Scientist: The target is a DUF4411 family protein from Eubacteriales. What is its binding site like?

Colleague: It is mostly helical, with flanking loops, and mixes nonpolar patches with charged side chains, especially lysines. All structures and binding effects here are computed, so however plausible, they remain unmeasured.

Scientist: The target sequence is: MTKEKFLLDANVFITPYKSYYPFDFAPGFWKQLSPKLTYDEIGVLDIVKDEITKGSDTLSEWIESVENIHIISRKDEDIIKGYTEVVDYLKNSNLYSKRALKAWSMEGIADPWLIAAALAYQYTIITLETATGKITTVCNKPKIPSVGQDLGVKCESLFPFMRKMQFKL

The starting minibinder, our first parent, is: SKAREEFDARQYRKTLAFLQVIIGLLREELRVLKRLRLARQRFAGGDGAAAAEIKRLEKEADEIFEKINREMRPFWAQHDREMAAAQ

Predicted starting complex, target first:
Amino acid sequence: MTKEKFLLDANVFITPYKSYYPFDFAPGFWKQLSPKLTYDEIGVLDIVKDEITKGSDTLSEWIESVENIHIISRKDEDIIKGYTEVVDYLKNSNLYSKRALKAWSMEGIADPWLIAAALAYQYTIITLETATGKITTVCNKPKIPSVGQDLGVKCESLFPFMRKMQFKL
Amino acid sequence: SKAREEFDARQYRKTLAFLQVIIGLLREELRVLKRLRLARQRFAGGDGAAAAEIKRLEKEADEIFEKINREMRPFWAQHDREMAAAQ
Repeated sequence: MTKEKFLLDANVFITPYKSYYPFDFAPGFWKQLSPKLTYDEIGVLDIVKDEITKGSDTLSEWIESVENIHIISRKDEDIIKGYTEVVDYLKNSNLYSKRALKAWSMEGIADPWLIAAALAYQYTIITLETATGKITTVCNKPKIPSVGQDLGVKCESLFPFMRKMQFKL
Repeated sequence: SKAREEFDARQYRKTLAFLQVIIGLLREELRVLKRLRLARQRFAGGDGAAAAEIKRLEKEADEIFEKINREMRPFWAQHDREMAAAQ
């Protein structure tokens, strides 16, 4: 039985930090998350960690303090193949505009790489993004759950992940 | 307008051509990463001479990836300037 693997989007760190689990109010969330980031089944893409570190704030200091964090490198044959598949999908899709292709082709944008890694290694992506509703015109803003669904990548939000990982706040 | 439509089509073709350059660099990265995987297998199998090849290939892979990053930002910045100038 293959154990489910998770890949964390930056917003599942940043949004809790800025909103409902700030360190001074909810330290228990971060204390429980920290050791889980060392698990083989939980990964953080290098580009996601870079995004968090750029904040140069308490969150940045926290993630830098996690010893043996399970970093997934984009310098990976299968992840790079996955990235080219995501780009080709957006280029050829009738659902997405040139603006959508630009949005996911810019330097430092993690979203296509998250889907690429999930394609390569069967990660479930954990993200606070929500799928676009019914698309009646060409979409300018790709969303991880929407593109993921089209490419066969499973996405879940933070609370289901916390339940699966037995968080107790 | 017809002029705006022609401009937009040219800009889209420039974008696609640029992305082909980036995909080409990613394919080059894949070739280096394959050689790196094989060198690591030889090192793990007892070929200590592979250590120098691993270091060289790691540097090469890093340099290609940095080149990809260096190409993307200025391309999109120039694209945005051209779109704004065509207003």

Does W76F, in the binder's second helix, improve affinity?

Colleague: No, predicted affinity drops sharply. W76 rests against target K102, S105 and M106 and hydrogen-bonds to the S105 backbone. Phenylalanine is smaller and cannot donate that bond, which may be why no reliable complex emerges.

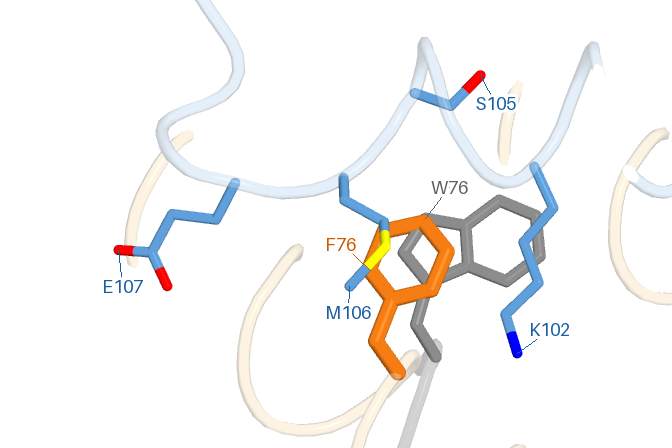
W76F beside target K102, S105, M106 and E107, with the old side chain gray, the new one orange and target residues blue. Throughout, dashed lines are the polar contacts of just the one model drawn; a bond that most other predictions lack is treated as absent in the text.

Scientist: Would H79F, along the same helix, bind less well than the parent?

Colleague: Yes, less well in the prediction. H79 has no consistent partner, whereas phenylalanine lies against target K102. That added contact does not explain the decline.

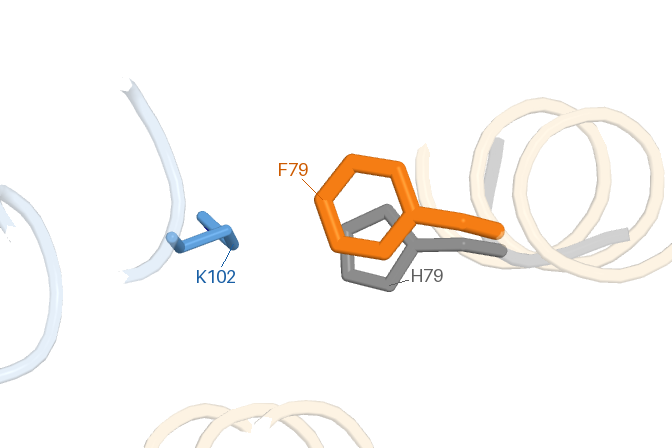
H79F with target K102, the old binder overlaid on the new pose.

Scientist: Is L33T, in the first helix, likely to gain or lose affinity?

Colleague: It is predicted to lose a great deal. L33 covers target K75, D76 and E77, and with threonine the binder's placement becomes uncertain. A shorter, more polar side chain probably cannot supply that packing.

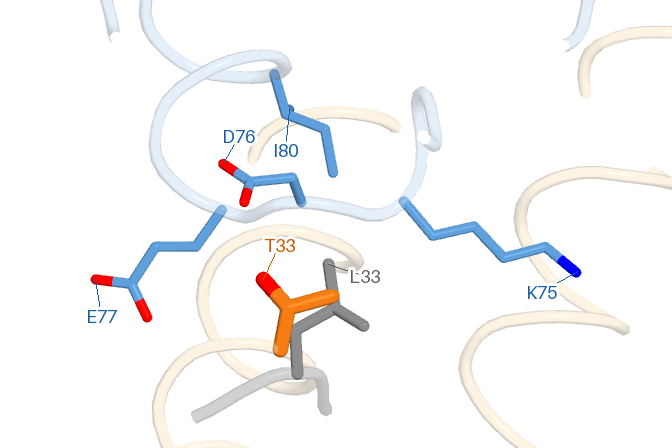
L33T near target K75, D76, E77 and I80.

Scientist: True or false: R37I, a turn further on, weakens binding.

Colleague: True, it is predicted to be much weaker. R37 forms a salt bridge with target E77. Isoleucine has no charge to pair with it, a likely reason the model finds no convincing pose.

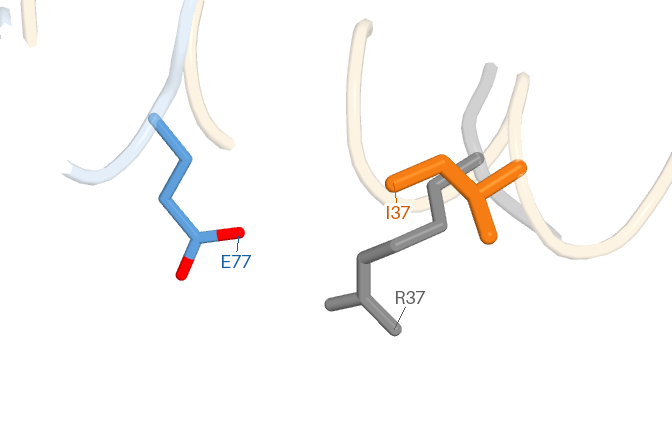
R37I with target E77.

Scientist: Weaker or stronger: the binder with D62Q, in the second helix?

Colleague: Far weaker, as modelled. D62 makes a salt bridge with target K75. Glutamine stays polar but is neutral and longer, and the candidate has no dependable binding arrangement.

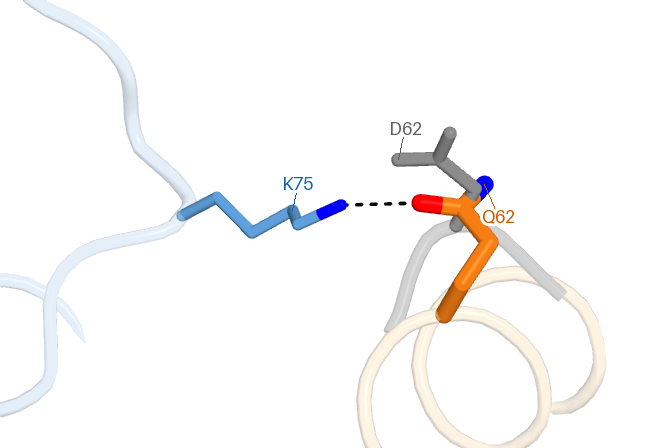
D62Q with target K75.

Scientist: What would you expect D62M to do to binding?

Colleague: Probably weaken it greatly, again leaving the pose unresolved. Neither a polar nor a nonpolar neutral residue replaces aspartate, suggesting that the charge facing target K75 matters.

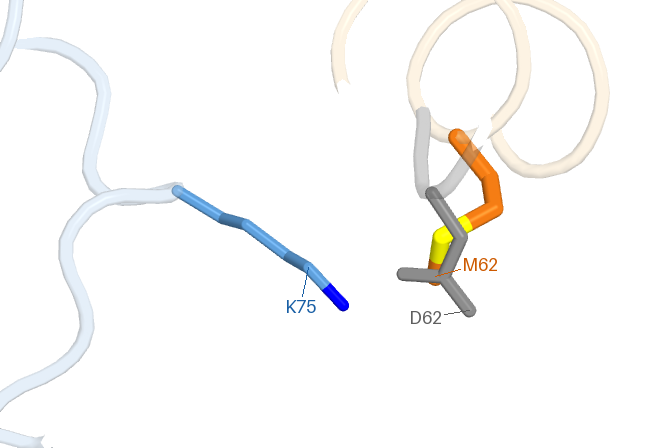
D62M with target K75.

Scientist: Does E29L, in the first helix, improve affinity?

Colleague: Yes, predicted affinity rises substantially. Both side chains touch target I80, but leucine presumably suits that hydrophobic neighbor better than a charged glutamate does. Elsewhere, binder Q11 reaches target K98, while binder L19 and Q20 engage K91, the latter through a hydrogen bond. Binder L26 lets go of I80, and L33 of K75 and D76. This candidate becomes the parent.

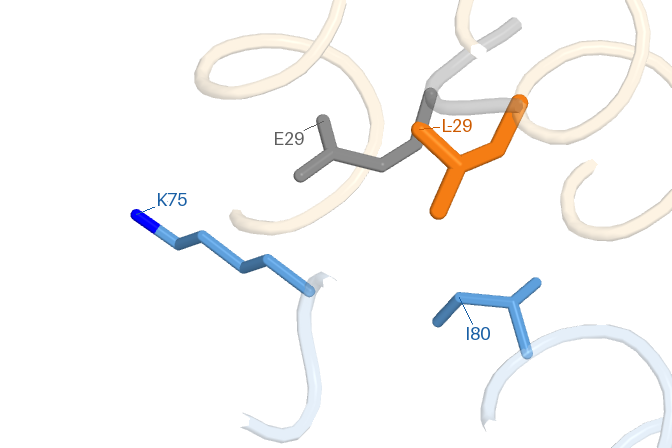
E29L near target K75 and I80.

Scientist: Would adding L26K make it bind less well?

Colleague: Yes, far less well by prediction. L26, in the first helix, sits against target Y83 and T84. Lysine would bring a charge into that snug contact, which could explain why no trustworthy pose remains.

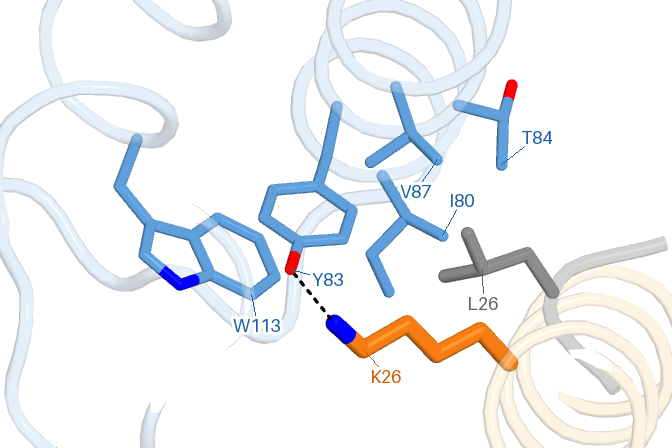
L26K among target I80, Y83, T84, V87 and W113.

Scientist: Is D80E, in the second helix, likely to gain or lose affinity?

Colleague: The computed result is a heavy loss. Binder D80 forms a salt bridge with target K102, while glutamate lies against M106 instead. Some packing appears elsewhere, but binder Q11, T15 and L19 part from target K98, L101 and V87, respectively. The charge is unchanged, so side-chain length seems to matter.

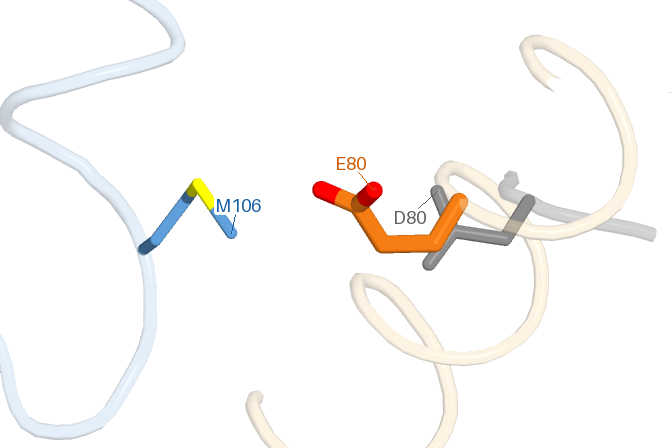
D80E with target M106, the old binder overlaid on the new pose.

Scientist: True or false: L30E, in the first helix, weakens binding.

Colleague: False; predicted binding barely shifts. Glutamate keeps leucine's contacts with target E77 and K81 but gives up I80. Binder L26 picks up I80, and binder I23 meets T84 and K91, perhaps compensating. The parent keeps L30.

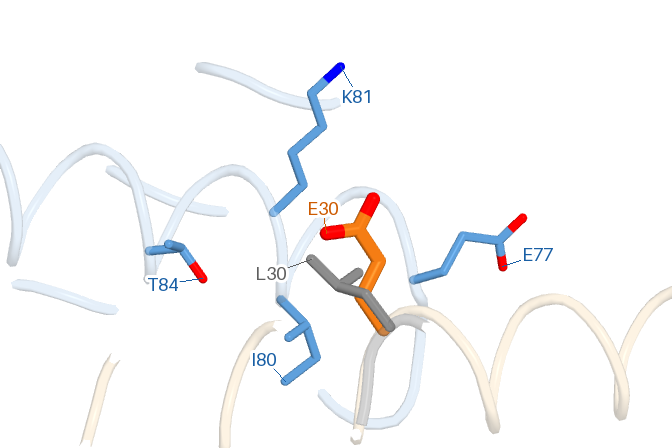
L30E near target E77, I80, K81 and T84.

Scientist: Weaker or stronger: the binder with L33N?

Colleague: Much weaker, the prediction says. In this parent, L33 touches target E77 and I80. Asparagine trades that packing for a hydrogen bond to the K75 backbone, and the first helix shifts its contacts, losing the same ones as with D80E. Together with L33T, this suggests the position needs nonpolar bulk.

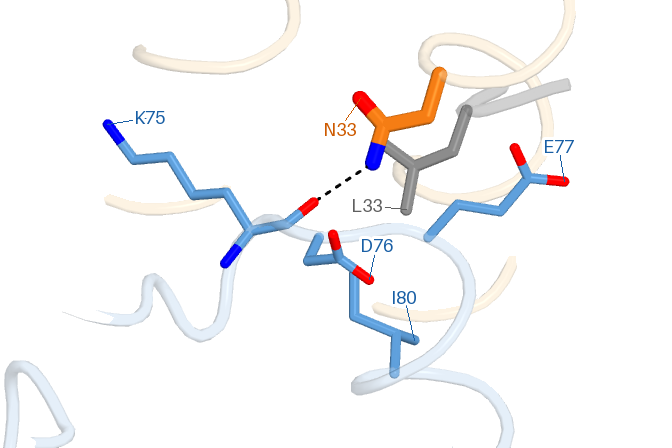
L33N near target K75, D76, E77 and I80.

Scientist: What would you expect from Y12G, early in the first helix?

Colleague: Probably weaker binding. Y12 leans on target K98, and glycine makes no lasting contact. Binder T15 moves from L101 to K98, while binder Q11 loses K98 and L19 loses V87. Glycine removes the ring's packing surface and may also loosen the helix.

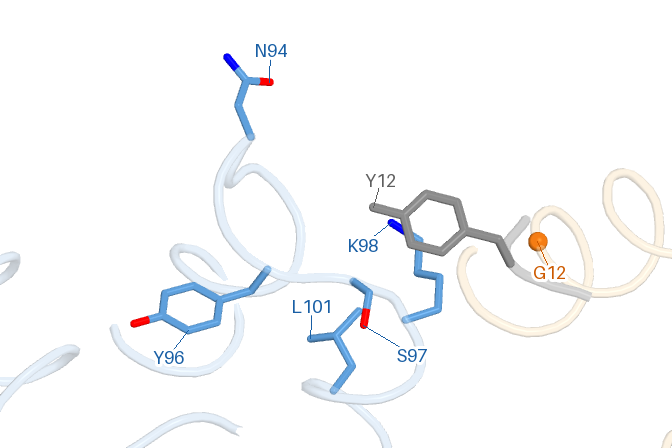
Y12G near target N94, Y96, S97, K98 and L101.

Scientist: Does L16E, a turn along, improve affinity?

Colleague: No, modelled affinity falls steeply. L16 packs against target K91, and glutamate forms a salt bridge with it instead. However, binder Q11, T15 and L19 again lose K98, L101 and V87. Lysine has a long hydrocarbon stem, and covering it may be worth more here than pairing with its charge.

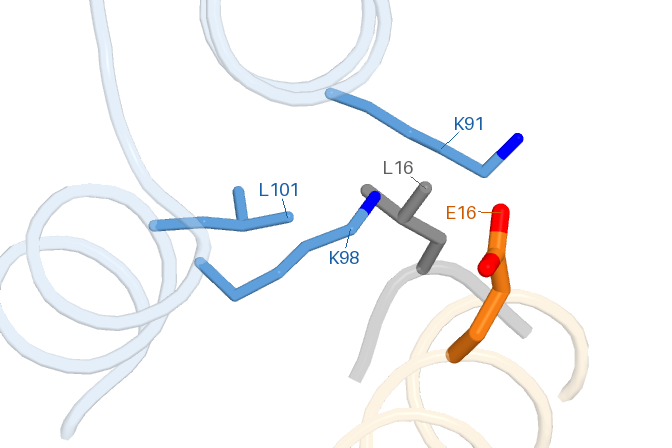
L16E near target K91, K98 and L101.

Scientist: Would T15I, next door, bind less well than the parent?

Colleague: No, it is predicted to bind better. Threonine touches target L101; isoleucine spans both L101 and K98, and binder Y12 now reaches L101 too. Replacing a hydroxyl with hydrocarbon plausibly fills out this nonpolar cluster. The parent now carries E29L+T15I.

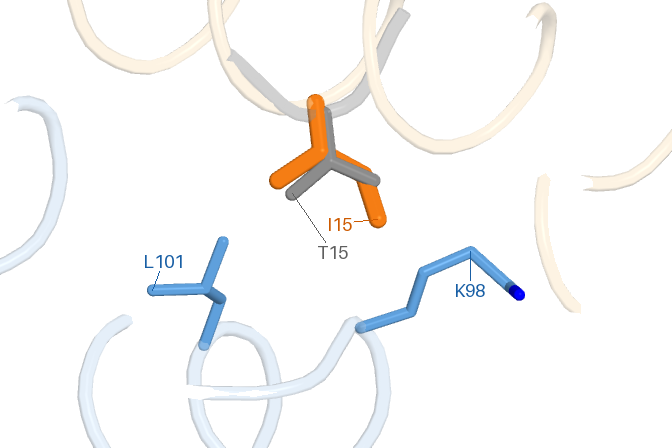
T15I with target K98 and L101.

Scientist: Is L19F, in the same helix, likely to gain or lose affinity?

Colleague: It is expected to lose affinity. Phenylalanine keeps leucine's contacts with target V87, K91 and L101 and adds S105. But binder D8 loses its salt bridge to K98, Q11 loses K98, and Y12 loses L101. The ring may be nudging that end of the helix away.

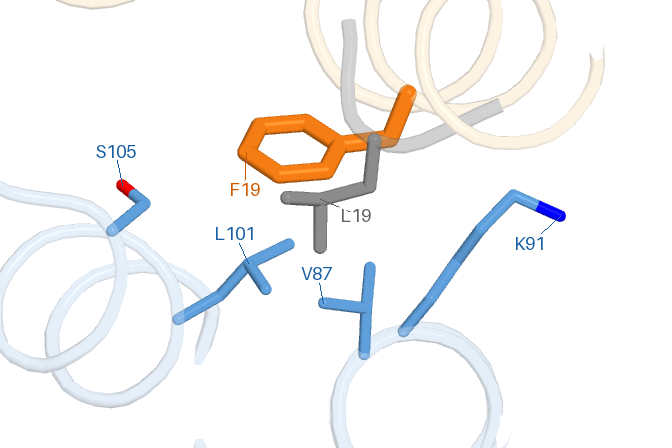
L19F among target V87, K91, L101 and S105.

Scientist: True or false: I15F weakens binding.

Colleague: True, and the predicted loss is large. Phenylalanine keeps target L101 but leaves K98 for K102 and S105. Binder D8, Q11 and Y12 lose the same contacts as with L19F, despite new packing by L26 and L33. Position 15 seems to favor a nonpolar side chain of moderate size.

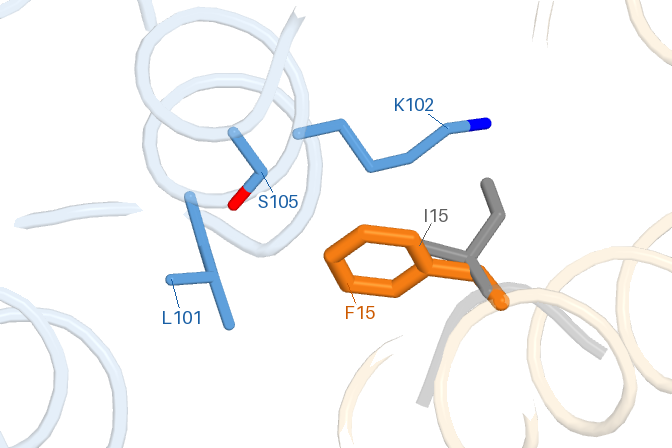
I15F near target L101, K102 and S105, the old binder overlaid on the new pose.

Scientist: Weaker or stronger: the binder with R73N, in the second helix?

Colleague: Neither, as computed. R73 starts out in a salt bridge with target E107 but only grazes it in this parent, so there is probably little to lose. Asparagine hydrogen-bonds to E107 without a clear benefit, and the parent keeps arginine.

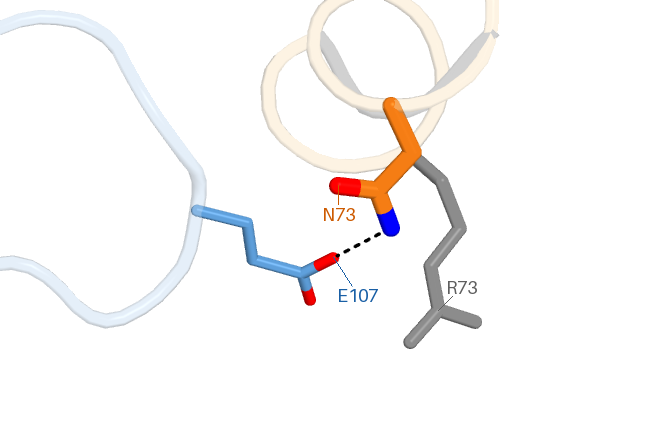
R73N with target E107.

Scientist: Which design comes out best overall?

Colleague: E29L+T15I, which has a confidently modelled interface and is predicted to bind far better than the start. Its sequence is: SKAREEFDARQYRKILAFLQVIIGLLRELLRVLKRLRLARQRFAGGDGAAAAEIKRLEKEADEIFEKINREMRPFWAQHDREMAAAQ

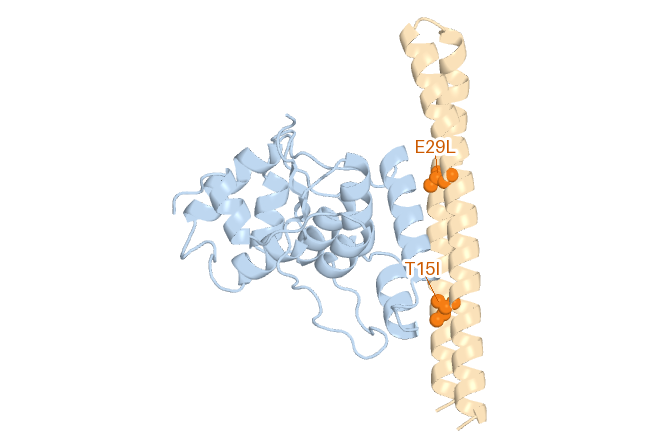
The final complex, with the target pale blue, the binder pale orange and the E29L and T15I side chains as orange spheres.

Scientist: So what does this target want from a binder?

Colleague: The predictions favor a largely nonpolar face on the first helix. Binder Y12 and I15 cover target K98 and L101, L16 and L19 meet K91, L26 sits on Y83 and T84, and L29 and L33 meet I80. On the second helix, they favor tryptophan at 76, packing and hydrogen-bonding around target S105. They also favor keeping binder R37, D62 and D80 paired with target E77, K75 and K102, respectively.

Positions 30 and 73 tolerate the substitutions tried. The predictions argue against phenylalanine at 15, 19, 76 or 79, glycine at 12, charge at 16 or 26, small polar residues at 33, neutral ones at 37 or 62, and a longer acid at 80. In these models, a new contact often fails to help when the surrounding packing slips.